The target is bL21, a protein of the large subunit of the bacterial ribosome. The site is a patch of β-strands and adjoining loops, with hydrophobic side chains bordered by polar and charged ones, and the binder is a nanobody. Every structure and outcome described here comes from computational prediction rather than experiment.

Target sequence: MYAIIKTGGKQIKVEEGQTVYIEKLAAEAGETVTFEDVLFVGGDNVKVGNPTVEGATVTAKVEKQGRAKKITVFRYKPKKNVHKKQGHRQPYTKVTIEKINA

Starting nanobody: QVQLVESGGGLVQAGDSLTLSCAASGRTDSIIDVGWFRQHPGKEREFVASIDVEKDKTYYADSVKGRFTISRDDVKNMVYLQMNSLKPEDTAVYYCAAFSLSEDGDGYVFSPYWGQGTQVTVSS

Predicted starting complex, target first:
């Protein structure tokens, strides 16, 4: 069983027991968080959201808060800019998916 | 975009078998799940069977377990539903569905796609 959830304006596929990195949440390590924006549940009883699956939730444990690694900027051929990333470290929340309640 | 076309519906007697087919076309490379749903008169669309494309694993509603078999042919982009030991309560419009998760900028976009439906009528 898996779910597609929307969190931090992004859609991700999650499974029970999976550890994922998501957009930063205002939560402390050790807290359980509940995602209510469930768009789809796959598996033994498929449920399709319109736009969300009514009554469906996903619970997860917050493992830590962190920031992504630094991104190197390439400066070859300045007329054609194929790489825009700079020394930015994106905040994230690491969570472990506990339960898909569909 | 994904287009789905069902075929194989019809009128049969209880105990008969029937095979539904679904032809998929368009951008099928981001499909993560395919399946069959059905809608009884005056009811909401309900799950029948699915394939998790990534794991190649099949799932069935309890009401059809042991009677129905979902399968696919990736070369032909076809999804099938073999329906055996049909009952009057299997009477419904059957829909093929495909579900995609495709990259869009800095994330993903989930999109459901539905066929037009094919009527299955099982007389007693």
């Amino acid at each position: 069983m898996y779910a597609i959830i929307k969190t931090g304006g992004k859609q991700i596929k999650v499974e029970e027991g999976q550890t994922v990195y998501i957009e930063k949440l205002a939560a402390e390590a050790g807290e359980t968080v509940t995602f209510e924006d469930v768009l789809f549940v796959g598996g033994d009883n498929v449920k399709v959201g319109n736009p969300t699956v009514e009554g469906a939730t996903v619970t997860a444990k917050v493992e830590k808060q962190g920031r992504a690694k630094k991104i190197t900027v390439f400066r070859y051929k300045p007329k054609k800019n194929v790489h825009k990333k700079q020394g930015h470290r994106q905040p994230y929340t690491k969570v472990t998916i506990e339960k898909i309640n569909a | 975009q994904v287009q789905l076309v069902e075929s194989g519906g019809g009128l049969v007697q209880a105990g008969d078998s029937l095979t539904l087919s679904c032809a998929a076309s368009g951008r099928t490379d981001s499909i993560i799940d395919v399946g069959w749903f059905r809608q009884h008169p005056g009811k909401e669309r309900e799950f029948v069977a699915s394939i998790d494309v990534e794991k190649d694993k099949t799932y069935y509603a309890d009401s059809v377990k042991g009677r129905f078999t979902i399968s696919r042919d990736d070369v032909k982009n076809m999804v099938y539903l073999q329906m055996n030991s049909l009952k009057p309560e299997d009477t419904a419009v059957y829909y093929c569905a495909a579900f995609s998760l495709s990259e869009d900028g800095d994330g993903y976009v989930f999109s459901p796609y539905w066929g037009q439906g094919t009527q299955v009528t099982v007389s007693s």

Both chains are numbered sequentially, without an antibody numbering scheme. In the starting model, Phe99, Leu101 and Phe110 of the binder's CDR3 loop cover target Ile4, Phe40 and Val48, while framework residues Phe37, Phe47 and Trp114 gather around target Val46 and Val48. Asp33 in CDR1 hydrogen-bonds to target Tyr2, and Glu54 and Lys55 in CDR2 form salt bridges with target Lys13 and Glu15, respectively.

## Variant 1: positions 59 and 112

Y59W+P112T is predicted to be severely damaging. Originally, binder Tyr59 rests against target Gly43 and Asp44, and Pro112 grazes target Val48. The variant cannot be placed reliably on the target, and neither swap can be blamed individually.

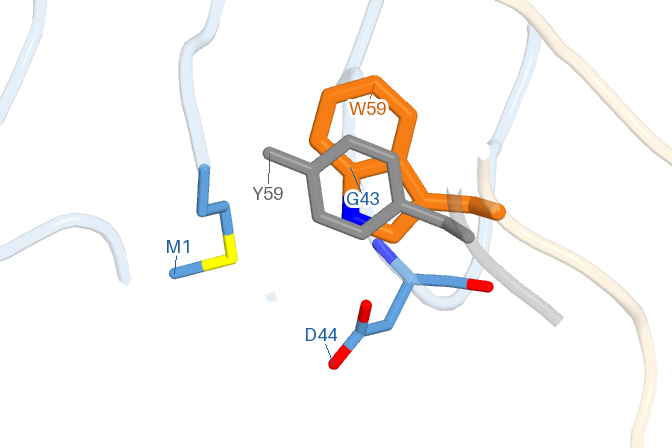
Y59W beside target Met1, Gly43 and Asp44, with the old side chain in gray, the new one in orange and target residues in blue. Dashes in these pictures mark polar contacts in a single prediction; a bond that most other predictions lack is treated as absent in the text.

## Variant 2: positions 33 and 110

D33F+F110L is predicted to diminish binding sharply. Phenylalanine cannot reproduce the side-chain hydrogen bond from binder Asp33 to target Tyr2, and leucine offers less surface than Phe110 to target Ile4 and Phe40. Either loss might matter, but no dependable complex emerges.

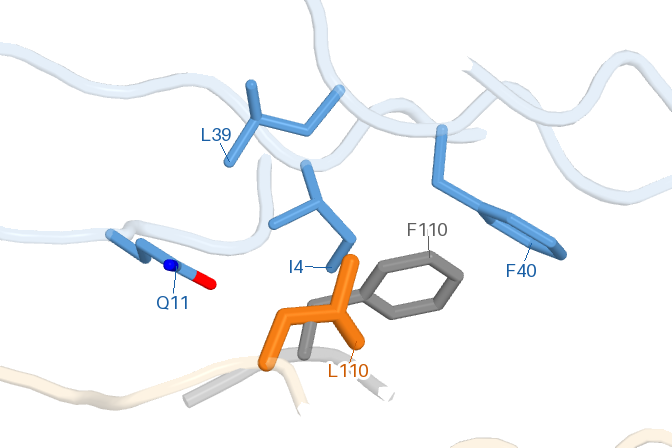
F110L with target Ile4, Gln11, Leu39 and Phe40.

## Variant 3: positions 50 and 110

Together, S50Q+F110H are predicted to impair binding greatly. Binder Ser50 only brushes target Gly43 and Val46, where glutamine would need more room. Histidine keeps a ring at 110 but brings polarity to a hydrophobic patch. Both explanations are tentative, since the binder's placement becomes uncertain.

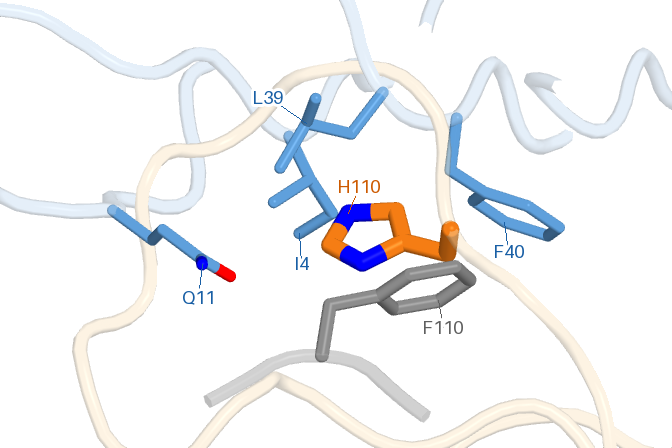
F110H laid onto the earlier design's pose, with target Ile4, Gln11, Leu39 and Phe40.

## Variant 4: positions 33 and 106

D33N+D106A is predicted to improve binding and becomes the best design so far. Binder Asn33 keeps the hydrogen bond to target Tyr2 and the packing against Phe40, while Ala106 gives up a salt bridge to target Lys10. Some packing by binder Ile32 and Phe47 also fades, so the contacts do not explain the gain. A neutral side chain may be easier to bury beside target Phe40, although neither swap is tested alone.

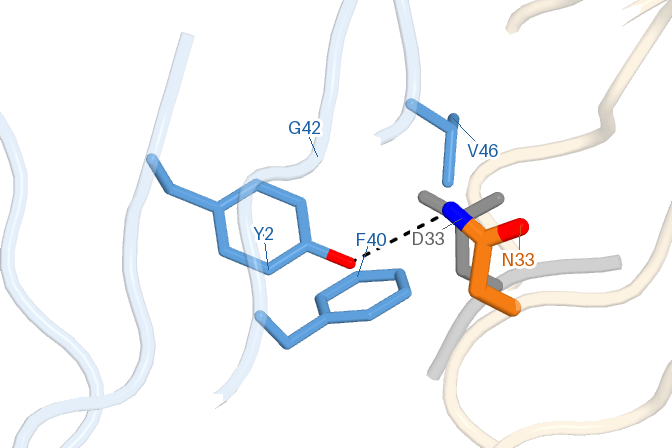
D33N among target Tyr2, Phe40, Gly42 and Val46.

## Variant 5: positions 59 and 110

Y59A+F110V is predicted to be highly damaging. It removes the binder's rings from target Gly43 and Asp44 at one position, and from target Ile4, Leu39 and Phe40 at the other. The smaller replacements may leave these surfaces poorly covered, but the model settles on no clear arrangement.

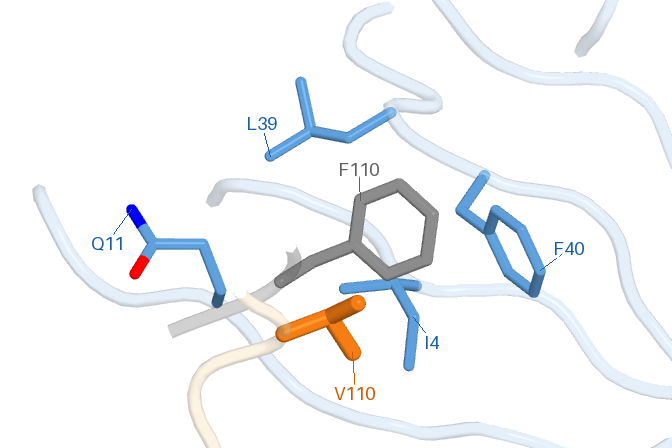
F110V near target Ile4, Gln11, Leu39 and Phe40.

## Variant 6: position 32

The single swap I32R is predicted to diminish binding markedly. Binder Ile32 lightly touches target Tyr2 and Ile4, whereas arginine finds no lasting partner. The salt bridge from binder Lys55 to target Glu15 also disappears, although Leu101 gains contact with target Lys13. A long, charged side chain here may disturb the surrounding loops.

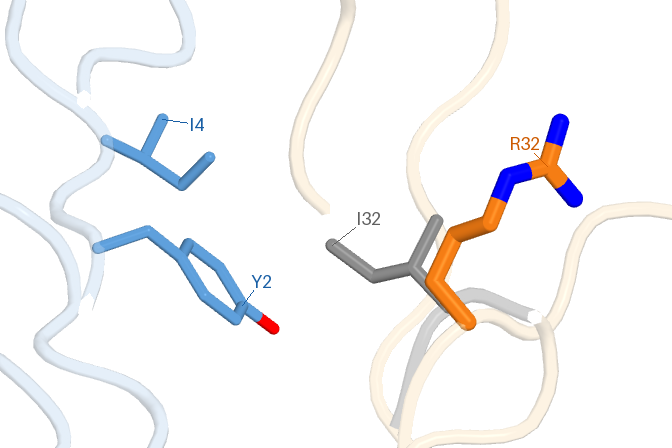
I32R beside target Tyr2 and Ile4.

## Variant 7: positions 32 and 99

I32T+F99A is predicted to impair binding severely. Alanine removes the binder ring lying against target Phe40 and Val48, and threonine makes position 32 smaller and more polar. Lost hydrophobic packing is a plausible cause, though the variant has no trustworthy pose to inspect.

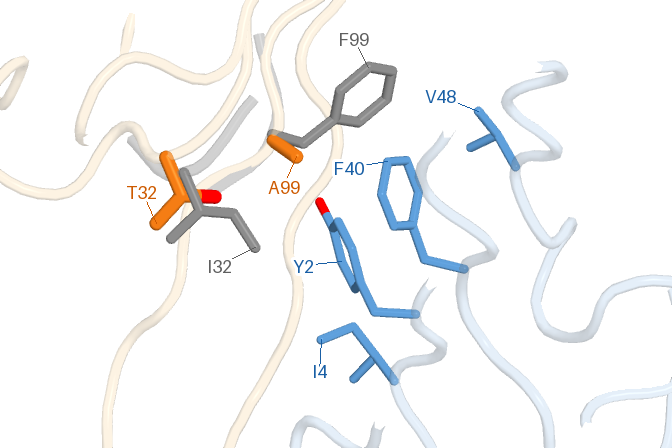
I32T+F99A laid onto the earlier design's pose, with target Tyr2, Ile4, Phe40 and Val48.

## Variant 8: position 110

On its own, F110V is predicted to be strongly damaging. Binder Phe110 lies against target Ile4, Leu39 and Phe40 and makes a backbone hydrogen bond to Gln11. With valine the pose shifts: the residue reaches target Val48 but loses Ile4 and that hydrogen bond. A new salt bridge from binder Asp52 to target Lys13 does not compensate, suggesting that the ring helps hold CDR3 in register.

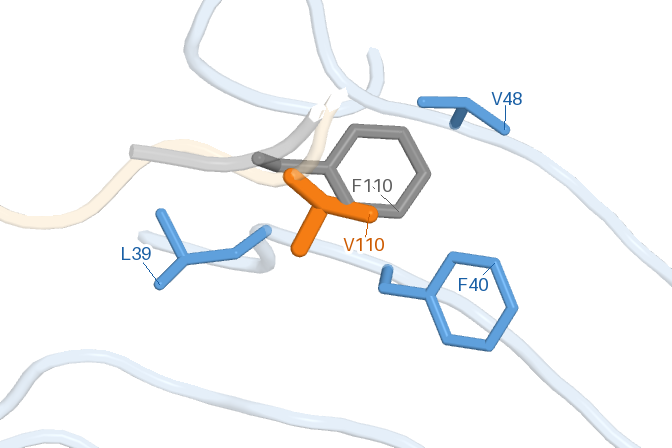
F110V with target Leu39, Phe40 and Val48, the old binder laid onto the new pose.

## Variant 9: positions 33 and 59

N33Q+Y59S is predicted to boost binding, and both swaps are carried forward. Binder Gln33, one methylene longer than asparagine, retains target Tyr2 and Phe40, reaches Gly42 and Val46, and hydrogen-bonds to the Gly43 backbone. Where binder Tyr59 simply lay against the loop, Ser59 hydrogen-bonds to the backbone of target Gly43 and Asp44. Glycine leaves backbone accessible, which may suit both polar side chains, but their contributions cannot be separated.

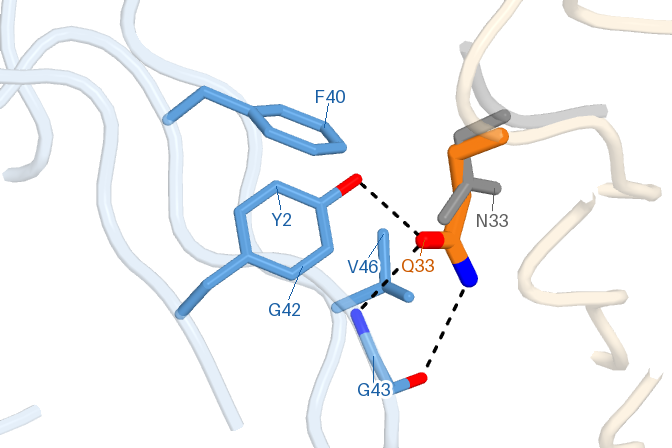
N33Q among target Tyr2, Phe40, Gly42, Gly43 and Val46.

## Variant 10: position 50

S50G is predicted to be tolerated, with essentially no change, and is not retained. The faint contact of binder Ser50 with target Gly43 and Val46 vanishes, which suggests that it contributes little.

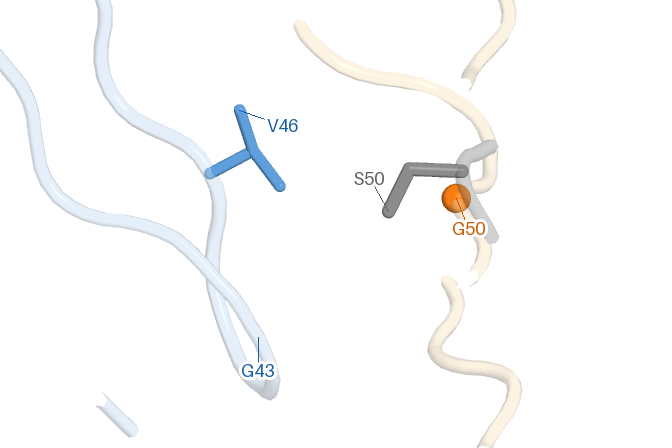
S50G beside target Gly43 and Val46.

## Variant 11: position 99

F99I is predicted to diminish binding greatly. Isoleucine still meets target Phe40 and Val48, but binder Gln33 loses its hydrogen bond to target Gly43 and its packing against Val46. The flat ring may therefore support neighbouring contacts in a way that a branched hydrophobic side chain cannot.

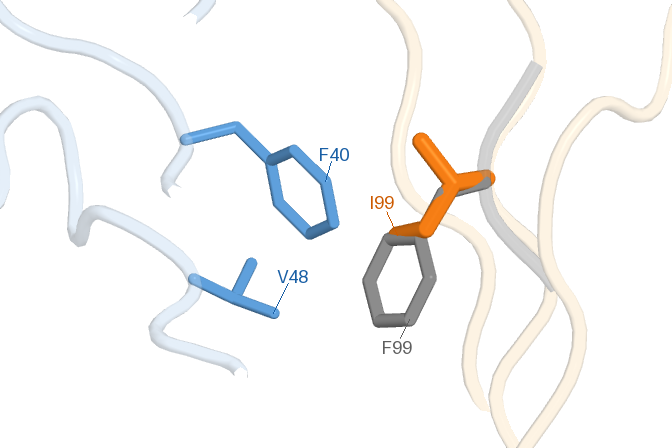
F99I with target Phe40 and Val48.

## Variant 12: position 101

L101F is predicted to be advantageous and joins the best design so far. Binder Leu101 touches target Ile4 and Lys13; phenylalanine keeps both and adds Gln11 and Ile12. Its broader face appears to cover this strand more fully.

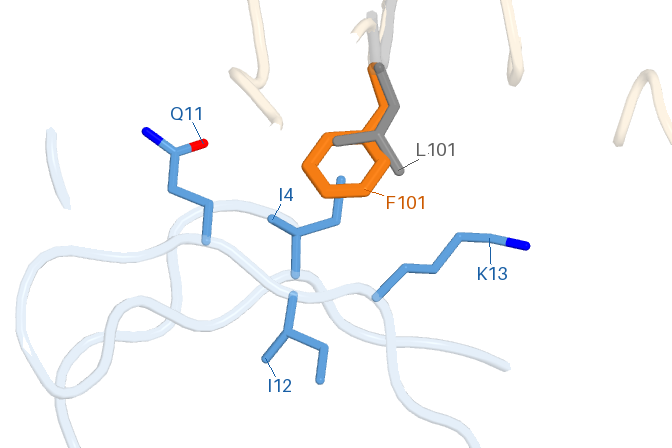
L101F with target Ile4, Gln11, Ile12 and Lys13.

## Variant 13: positions 99 and 110

F99N+F110L is predicted to impair binding drastically. Both original binder rings lean on target Phe40, and they give way to a polar amide and a smaller aliphatic group. No reliable pose remains, consistent with disruption of the hydrophobic centre.

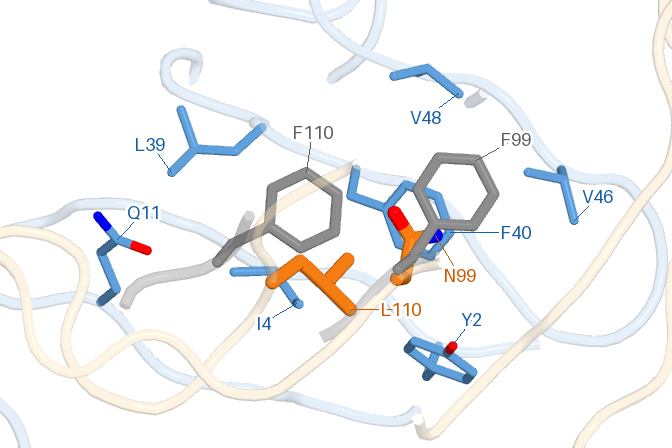
F99N+F110L laid onto the earlier design's pose, with target residues including Ile4, Phe40 and Val48.

## Variant 14: positions 108 and 110

The pair Y108Q+F110Q is predicted to be very damaging. Binder Tyr108 only skims target Gln11, whereas Phe110 covers target Ile4 and Phe40, a surface probably ill suited to glutamine. The variant's placement is unresolved, and a role for Tyr108 cannot be excluded.

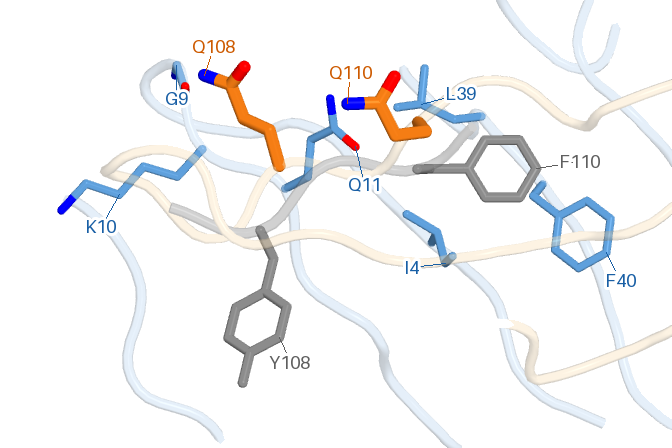
Y108Q+F110Q laid onto the earlier design's pose, with target residues including Ile4, Gln11 and Phe40.

## Variant 15: position 32

I32Y is predicted to diminish binding steeply. Tyrosine preserves isoleucine's contact with target Tyr2 and adds Lys13, while binder Gln33 loses touch with target Gly42. These small changes do not readily explain so large an effect; as with arginine, bulk may be the difficulty.

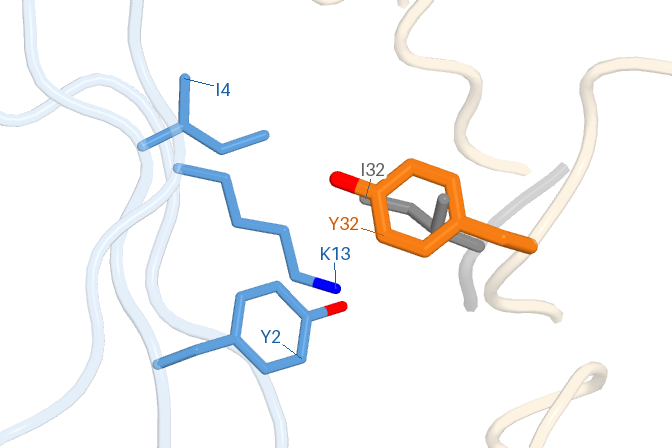
I32Y near target Tyr2, Ile4 and Lys13.

## Variant 16: positions 99 and 101

F99V+F101W is predicted to be severely damaging. The binder side chain facing target Phe40 and Val48 shrinks, the one over target Ile4 and Gln11 to Lys13 grows, and no convincing complex results. Given the outcome of F99I, valine alone might account for this, so tryptophan's effect remains unknown.

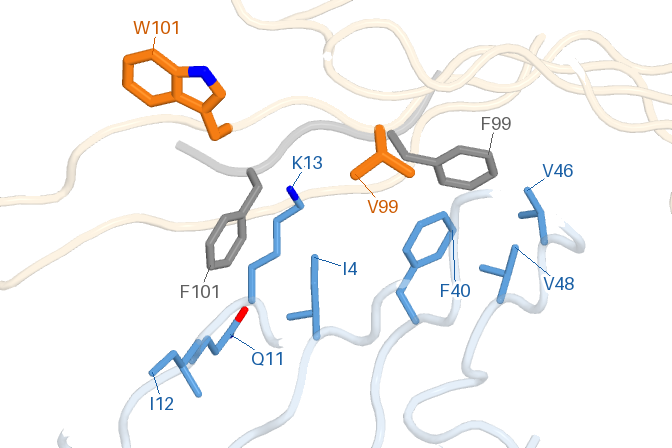
F99V+F101W laid onto the earlier design's pose, with target residues including Ile4, Lys13, Phe40 and Val48.

## Variant 17: position 50

S50T is predicted to be tolerated without clear benefit, so serine stays. Threonine's extra methyl group apparently firms up the contact with target Val46, while binder Phe37 loses contact with target Val48. The changes may offset each other.

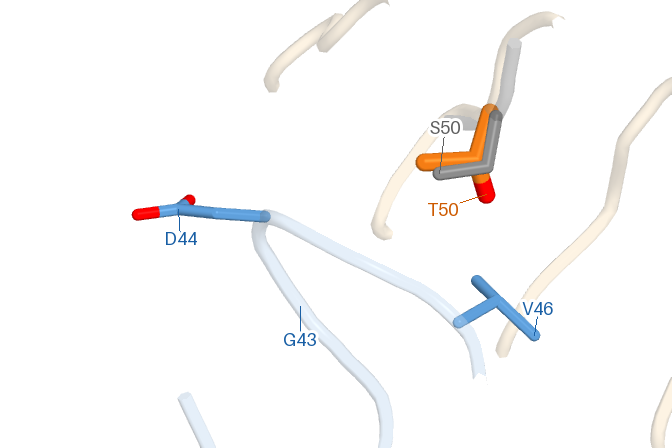
S50T beside target Gly43, Asp44 and Val46.

## The resulting design

The best design overall carries D33Q+Y59S+L101F+D106A. It is predicted to bind far better than the starting nanobody, with a confidently modelled interface.

Final sequence: QVQLVESGGGLVQAGDSLTLSCAASGRTDSIIQVGWFRQHPGKEREFVASIDVEKDKTSYADSVKGRFTISRDDVKNMVYLQMNSLKPEDTAVYYCAAFSFSEDGAGYVFSPYWGQGTQVTVSS

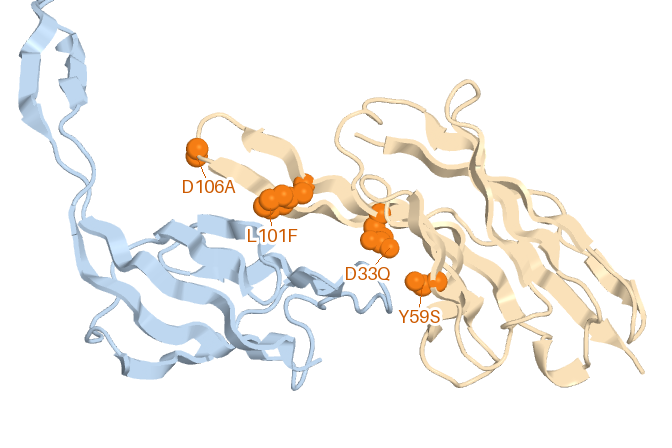
The whole final complex, with the target in pale blue, the binder in pale orange and side chains that differ from the start as orange spheres.

The predictions favor a binder with phenylalanine at 99, 101 and 110, covering target Ile4, Phe40, Val48 and the strand from Gln11 to Lys13. Framework aromatics and the salt bridges of binder Glu54 and Lys55 surround this core, though none is varied. Facing the target loop around Gly43, they favor neutral polar side chains, with glutamine at 33 and serine at 59 supported as a pair. In the final model Gln33 retains its hydrogen bonds, while Ser59 simply rests against target Asp44.

Binder position 50 accepts glycine, serine or threonine, and the salt bridge from 106 appears dispensable, at least alongside a neutral residue at 33. Position 32 fares best as isoleucine. The predictions argue against bulky replacements there and, most consistently, against smaller or more polar side chains at 99 and 110.